User: The target is SsrA-binding protein from Fibrobacterota: MFETMKNIAQNRKAFHDYEILDKVEAGIALTGAEVKSIRAGKVNLTDSYAQCIHGEIFITSLHISTYERGGLYTPDPYRKRKLLLKKRQIIEFCNEVERKHLTLIPLSLYFKEQWVKVELGLCRGRKKFDKRQKIADEESKRRISQLFGKRR

The starting minibinder, 63 residues long, is: DGLEVPRQYLEAYRQQPDFDAEDLAWMKEGFAGVIRGELKDPAEAAELRRLVAEFEREWLAAQ

A model of the two together, with the target as the first chain:
């Protein structure tokens, strides 16, 4: 039986802007007010990223709106948040970032049981030319499918 | 070990100045899920139960 997992947010722009080379699941310790905001869908992953700082990984520019109705304020919607990983995972990902000049991008947030989890991507930026080629290839495949699919 | 990340959660929660009863309930339910689905070693499951109980006792005493 699969664990109960519920998608909260996806960083759709990231899948367009980056080639995703590897992924890891990270924990994140949130206040109850932040969890309530996330349940209400008041969270934004766009333009967020993660940084390796002194042997830890922090997520930056993750916006979780202030929750006021029936609850507590969060101190800062943009506060940096430490990601919770095994030390081995931190070392592996941070070494790859340094060696290959890669970027750590939060790809999605989801509930796993009661915990909010972050899917952290090890990413390479897409060049402008590469994006255009991918779009052109997709258009060509779509046109071909339309022609042959109609004959069936 | 399998408690490396759970210990990080506990430490982060100890450092939250406005940790309240709702946070405690949420944390306990989350760790129950970890015990059910993520810990394979019964000794680790038992130790996590002990750590959570210790956290709760300390939190209650501080209220």

How does it sit on the target?

Reply: All structures and binding outcomes here are computed predictions, not measurements. On binder helix 1, Glu4, Val5 and Gln8 meet the target stretch from Leu84 to Lys87, while Tyr9 and Tyr13 lie against target Ala29 and Trp115. On helix 2, Glu22 forms a salt bridge with target Lys36, Trp26 and Glu29 rest on target Gln114, and Gly30, Phe31 and Val34 gather around target Trp115.

User: Pick the word for the A12F design's binding: stronger or weaker?

Reply: Much stronger, by prediction. Ala12 on helix 1 only grazes target Ala29, whereas Phe12 covers target Ala29, Leu30 and Thr31. The ring probably fills an underused space against this loop, outweighing binder Tyr9's lost contacts with target Gly27, Ile28 and Ala29. This becomes the working design.

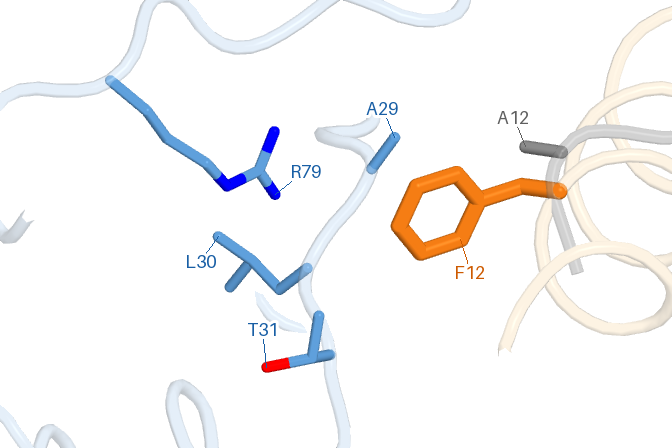
A12F beside target Ala29, Leu30, Thr31 and Arg79, with the old side chain gray, the new one orange and target residues blue. Throughout, dashed lines are the polar contacts of just the one model drawn; only those that persist from model to model count as bonds in the text.

User: Does D23R weaken the interaction?

Reply: Yes, the predicted interaction weakens greatly. Asp23 on helix 2 lightly touches target Gly32, and Arg23 presses against it. A long, positive side chain may suit this basic target poorly, though that contact alone does not explain the loss. Asp23 stays.

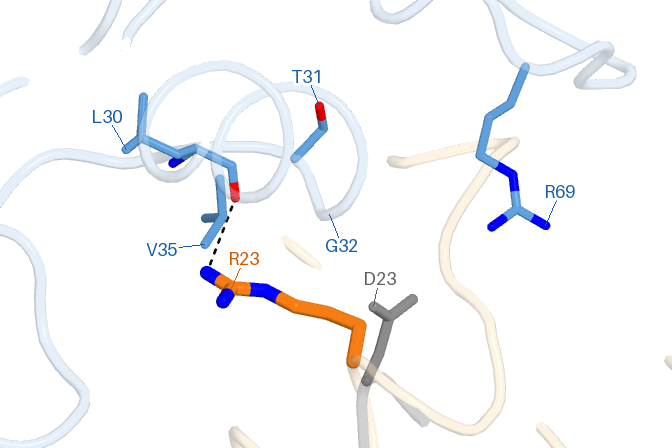
D23R near target Thr31, Gly32, Val35 and Arg69.

User: Does R36K help or hurt?

Reply: Neither, as modelled. Arg36 on helix 2 has a salt bridge with target Glu113, which Lys36 trades for contact with target Met1. The exchange appears roughly even, and the working design keeps arginine.

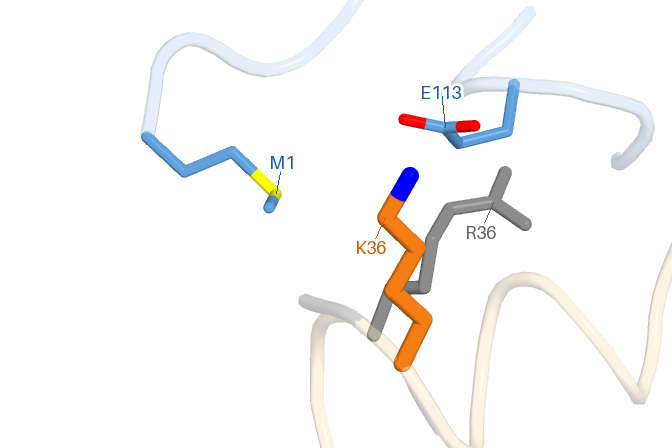
R36K with target Met1 and Glu113.

User: Following Q8D+E29Q, how does the binder compare with the working design?

Reply: It is predicted to bind far worse. Binder Gln8 lies against target Leu84 and hydrogen-bonds to the Leu85 backbone, while binder Glu29 rests on target Gln114. The variant cannot be placed reliably, so its contacts are unknown. Aspartate may be too short for that backbone bond, but either mutation could be responsible. Neither is kept.

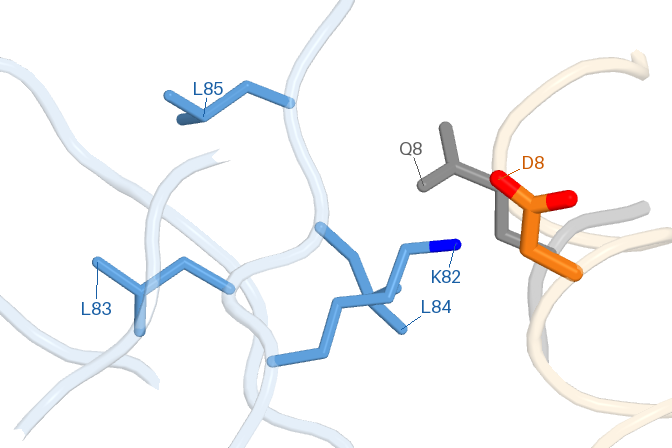
Q8D beside target Lys82, Leu83, Leu84 and Leu85.

User: Consider F12Y+G30S. Does it raise, lower or preserve binding?

Reply: It lowers predicted binding sharply. Binder Tyr12 keeps target Ala29 and hydrogen-bonds to Arg79, but gives up Leu30 and Thr31. On helix 2, Gly30's backbone hydrogen bond to target Trp115 gives way to packing by Ser30, whose side chain may crowd a close approach. The effects cannot be separated, and both mutations are dropped.

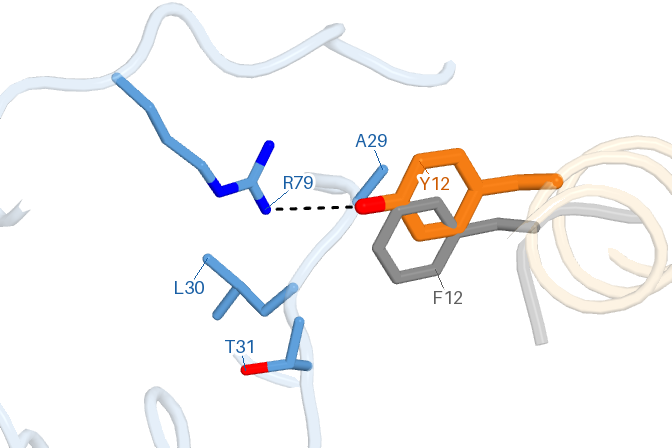
F12Y with target Ala29, Leu30, Thr31 and Arg79.

User: Is binding stronger or weaker with D1S+G37N?

Reply: Stronger, the prediction says. Binder residue 1 only brushes target Lys86 either way. Gly37 on helix 2 hardly reaches target Met1, whereas the Asn37 amide hydrogen-bonds to target Glu113. That bond is a plausible contributor, although the pair shares the credit. Both join the working design.

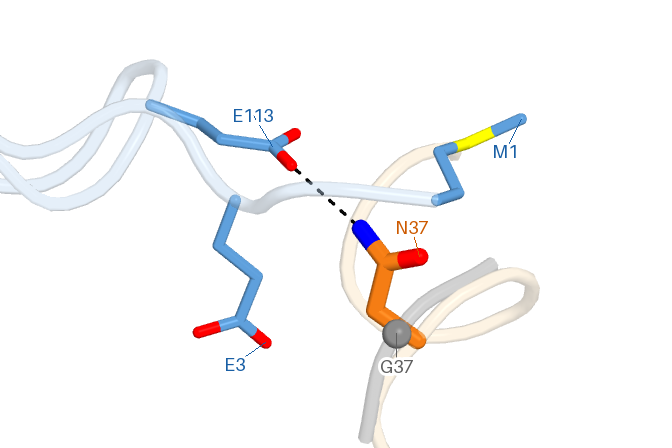
G37N near target Met1, Glu3 and Glu113.

User: Does S1D+W26E weaken the interaction?

Reply: Yes, it is expected to. Binder Trp26 rests on target Gln114, while Glu26 finds no lasting partner. Binder residue 1 still skims target Lys86. Lost ring packing could matter, but so could the change at the chain's start. The working design stands.

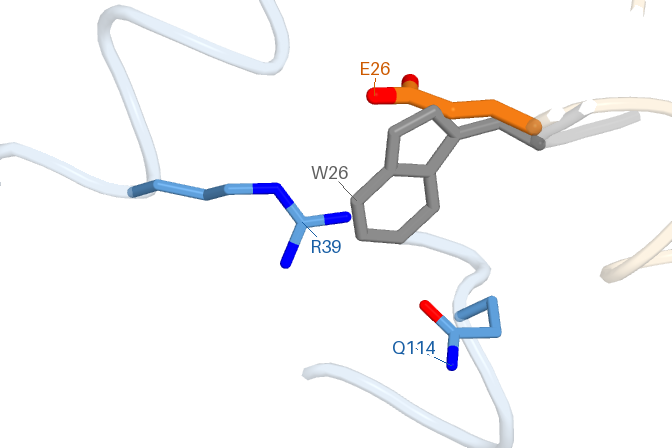
W26E beside target Arg39 and Gln114.

User: Does Y13F+V34T help or hurt?

Reply: It helps predicted binding. Phe13 on helix 1 lies against target Trp115, as tyrosine does. On helix 2, Thr34 replaces valine's packing on that tryptophan with a hydrogen bond, offering a hydroxyl in a similar shape. Binder Asn37 also gains contact with target Glu3. The indole may favor this mix of nonpolar and polar neighbors, though neither mutation is isolated. Both are carried forward.

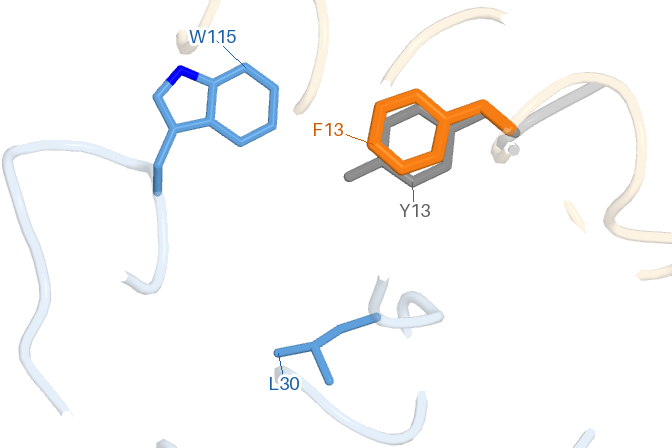
Y13F with target Leu30 and Trp115.

User: Following S1D+F12H, how does the binder compare with the working design?

Reply: Its computed binding is worse. Binder His12 retains target Ala29 and Leu30 and bonds to the Leu30 backbone, but loses Thr31. Binder Asp1, like serine, scarcely meets target Lys86. Elsewhere, binder Tyr9 bonds to target Lys117, binder Gln16 reaches target Thr31, and binder Trp26 leaves target Val35 and Trp115 for Arg39. A smaller, more polar ring may cover the loop less well, although S1D could contribute. Neither is adopted.

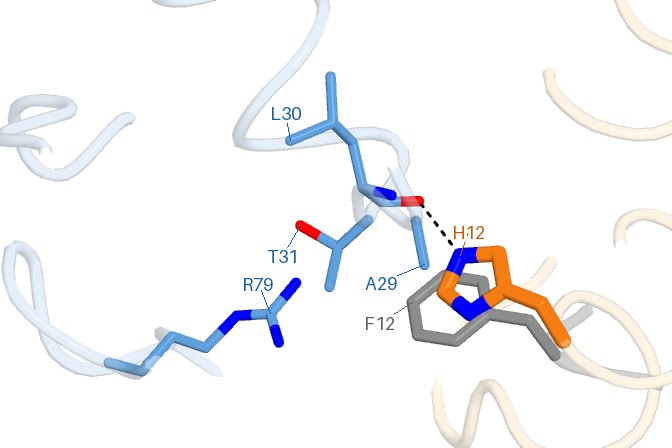
F12H beside target Ala29, Leu30, Thr31 and Arg79.

User: Consider F12I. Does it raise, lower or preserve binding?

Reply: It lowers modelled binding greatly. Binder Ile12 touches target Ala29 and Leu84 but loses Leu30 and Thr31, and a new bond from binder Gln16 to the target Leu30 backbone does not compensate. This single mutation suggests that hydrophobicity is insufficient and that phenylalanine's flat shape and reach matter. Phe12 remains.

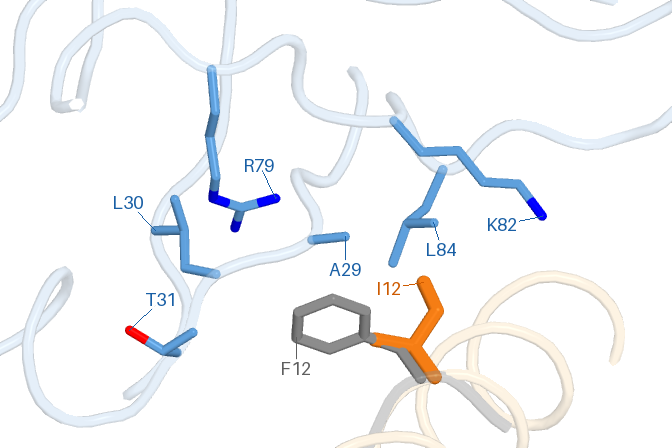
F12I among target Ala29, Leu30, Thr31 and Leu84.

User: Which word fits W26E+A62R: stronger or weaker?

Reply: Neither; predicted binding is about equal. Binder Trp26 now contacts target Val35, Gln114 and Trp115 and bonds to the Gln114 backbone. Glu26 exchanges all that for a salt bridge with target Arg39, which may compensate. Position 62 on helix 3 has no persistent target contact as alanine or arginine. The working design is unchanged.

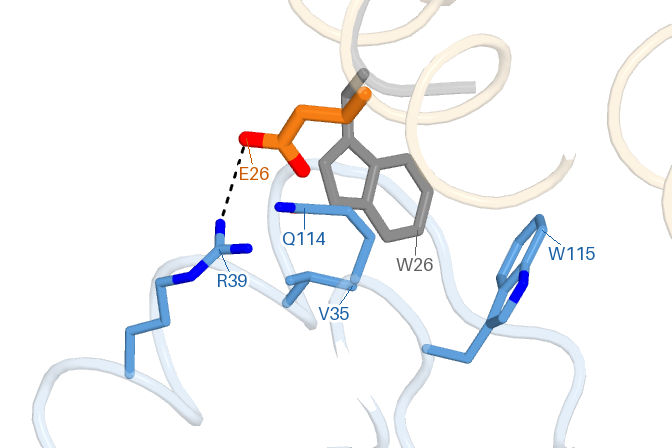
W26E with target Val35, Arg39, Gln114 and Trp115.

User: Does W26R+T34V weaken the interaction?

Reply: Yes, severely, according to the prediction. Of Trp26's partners, binder Arg26 keeps only target Val35, and it brings positive charge close to target Arg39. Binder Val34 lacks threonine's hydrogen bond and only grazes target Trp115, and binder Gly30 loses its bond there too. Repulsion and a looser hold on the tryptophan may both count. Both mutations are discarded.

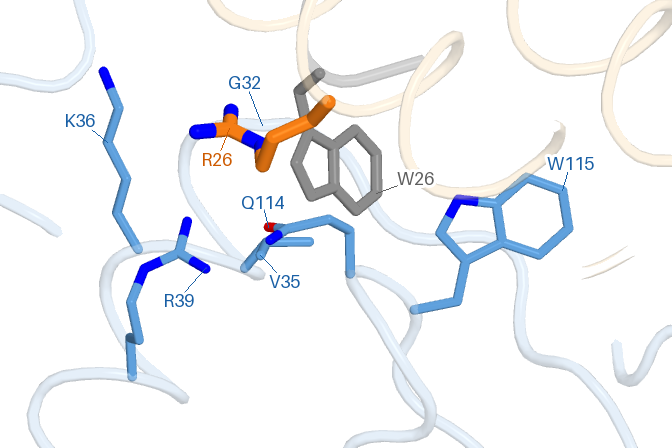
W26R near target Val35, Lys36, Arg39, Gln114 and Trp115.

User: Does F31Y help or hurt?

Reply: It hurts computed binding. Either ring on helix 2 sits against target Trp115, but with tyrosine, binder Phe13 and Gly30 lose their contacts with that residue. Binder Trp26's bond to target Gln114 rearranges, and binder Tyr9 gains contacts with target Ala29 and Leu30. The added hydroxyl seems to disturb the fit around the indole, so Phe31 stays.

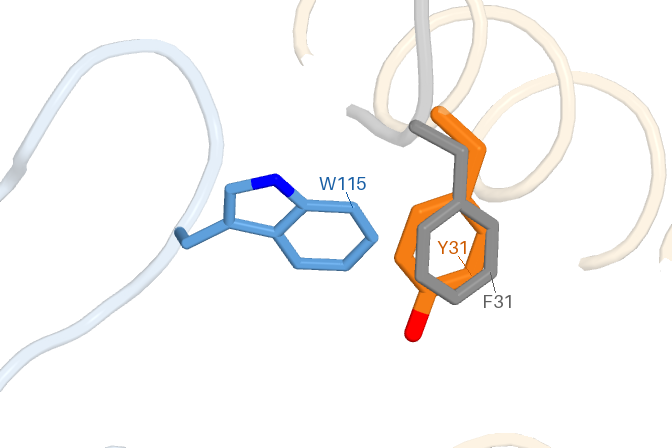
F31Y beside target Trp115.

User: Following Q8T, how does the binder compare with the working design?

Reply: It is expected to bind far worse. Gln8 on helix 1 contacts target Leu84 and the Leu85 backbone, while the threonine variant has no trustworthy placement. As with aspartate, a shorter side chain may fail to reach that backbone, and here no second mutation clouds the comparison. Gln8 is retained.

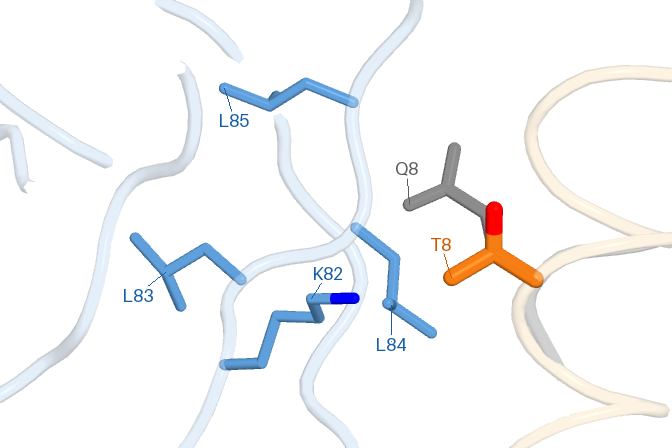
Q8T with target Lys82, Leu83, Leu84 and Leu85.

User: Consider W26E alone. Does it raise, lower or preserve binding?

Reply: It preserves predicted binding. Binder Glu26 again swaps tryptophan's packing and hydrogen bond for a salt bridge with target Arg39, so the even trade does not need A62R. The loss with S1D+W26E may therefore reflect S1D or the earlier working design, where that bridge does not form. Trp26 stays.

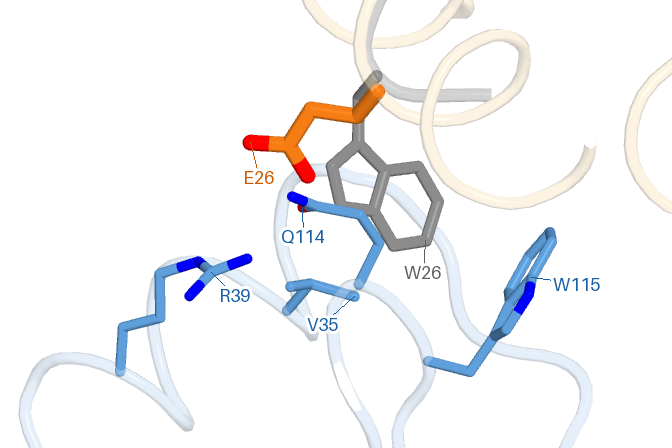
W26E among target Val35, Arg39, Gln114 and Trp115.

User: Is the D20Y+G30W design's binding stronger or weaker?

Reply: Far weaker, as modelled. Binder loop position 20 has no stable contact either way. Binder Gly30's backbone bond to target Trp115 disappears, and the binder sits differently, with Trp30 against target Glu56 and Ile90. The original arrangement probably has no room for that bulk, though D20Y cannot be excluded. Neither is kept.

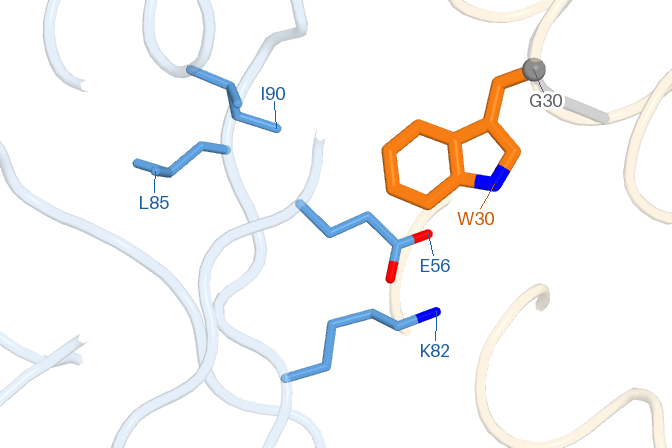
G30W near target Glu56, Lys82, Leu85 and Ile90, with the old binder laid onto the new pose.

User: Does F12W+F13I weaken the interaction?

Reply: Yes, the predicted loss is large. Binder Trp12 keeps target Ala29 and Leu30, adding Arg79 and a Leu30 backbone bond, but loses Thr31. Binder Ile13 lacks phenylalanine's contact with target Trp115. An oversized ring at one position or a missing ring at the other could explain it. Both phenylalanines remain.

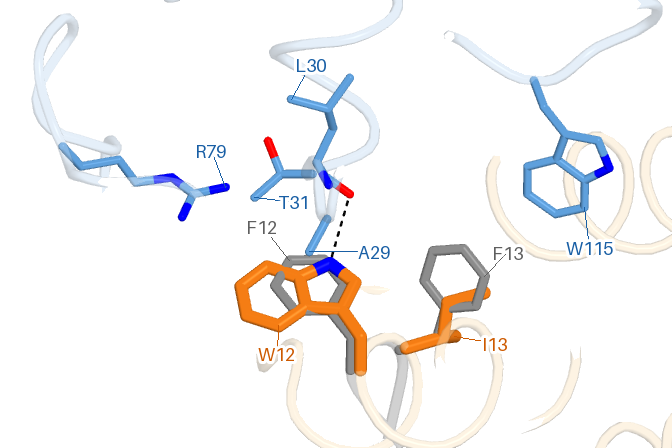
F12W+F13I with target Ala29, Leu30, Thr31, Arg79 and Trp115.

User: Does E4W+M27V help or hurt?

Reply: It hurts expected binding badly. Glu4 on helix 1 lies along target Lys86 and bonds to the Lys87 backbone, while Met27 on helix 2 just brushes target Trp115. The variant's position is too uncertain to assign contacts. Removing a carboxylate from this basic stretch may be costly, but M27V could matter too. Neither is carried forward.

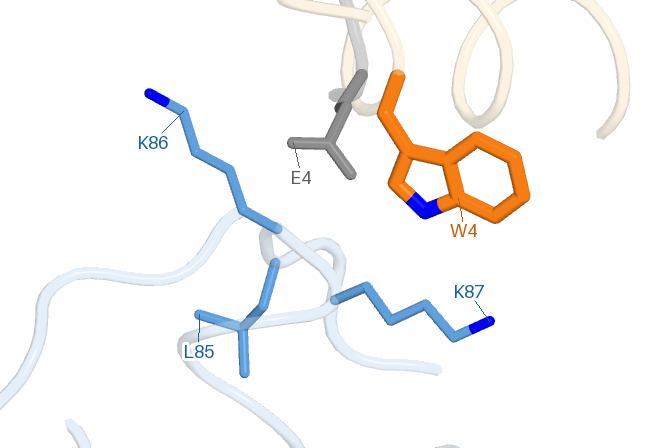
E4W beside target Leu85, Lys86 and Lys87, with the variant laid onto the earlier design's pose.

User: Which design is best overall?

Reply: The working design carrying D1S+A12F+Y13F+V34T+G37N is predicted to bind far better than the start, with a confidently modelled interface. Its sequence is: SGLEVPRQYLEFFRQQPDFDAEDLAWMKEGFAGTIRNELKDPAEAAELRRLVAEFEREWLAAQ

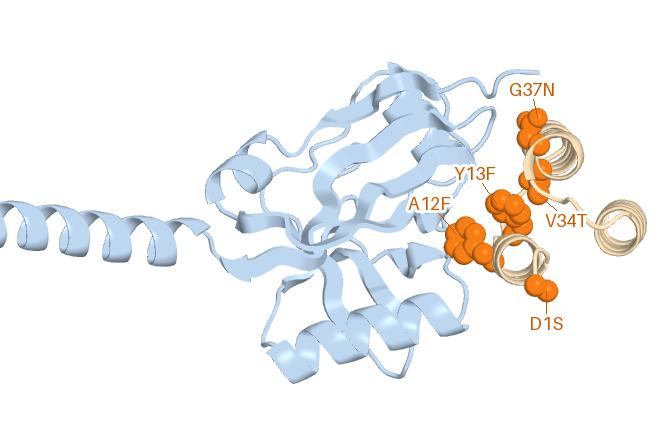
The whole final complex, with the target pale blue, the binder pale orange and side chains that differ from the start as orange spheres.

User: What does this target want from a binder?

Reply: On helix 1, the predictions favor Phe12 across target Ala29, Leu30 and Thr31, and Gln8's long amide reaching the target Leu85 backbone. Binder Glu4 beside target Lys86 looks useful, on less direct evidence.

Around target Trp115, they favor the binder's nonpolar Phe13 and Phe31 rings, tiny Gly30 and hydrogen-bonding Thr34, with Asn37 bonding to nearby target Glu113. Of these, only Phe31 is supported by a single mutation. Binder position 26 accepts either tryptophan for packing or glutamate to pair with target Arg39.

In the binder, the predictions argue against arginine at 23, a shorter side chain at 8, isoleucine at 12 and a hydroxyl at 31. Paired mutations also caution against other rings at 12, positive charge at 26 and anything larger than glycine at 30.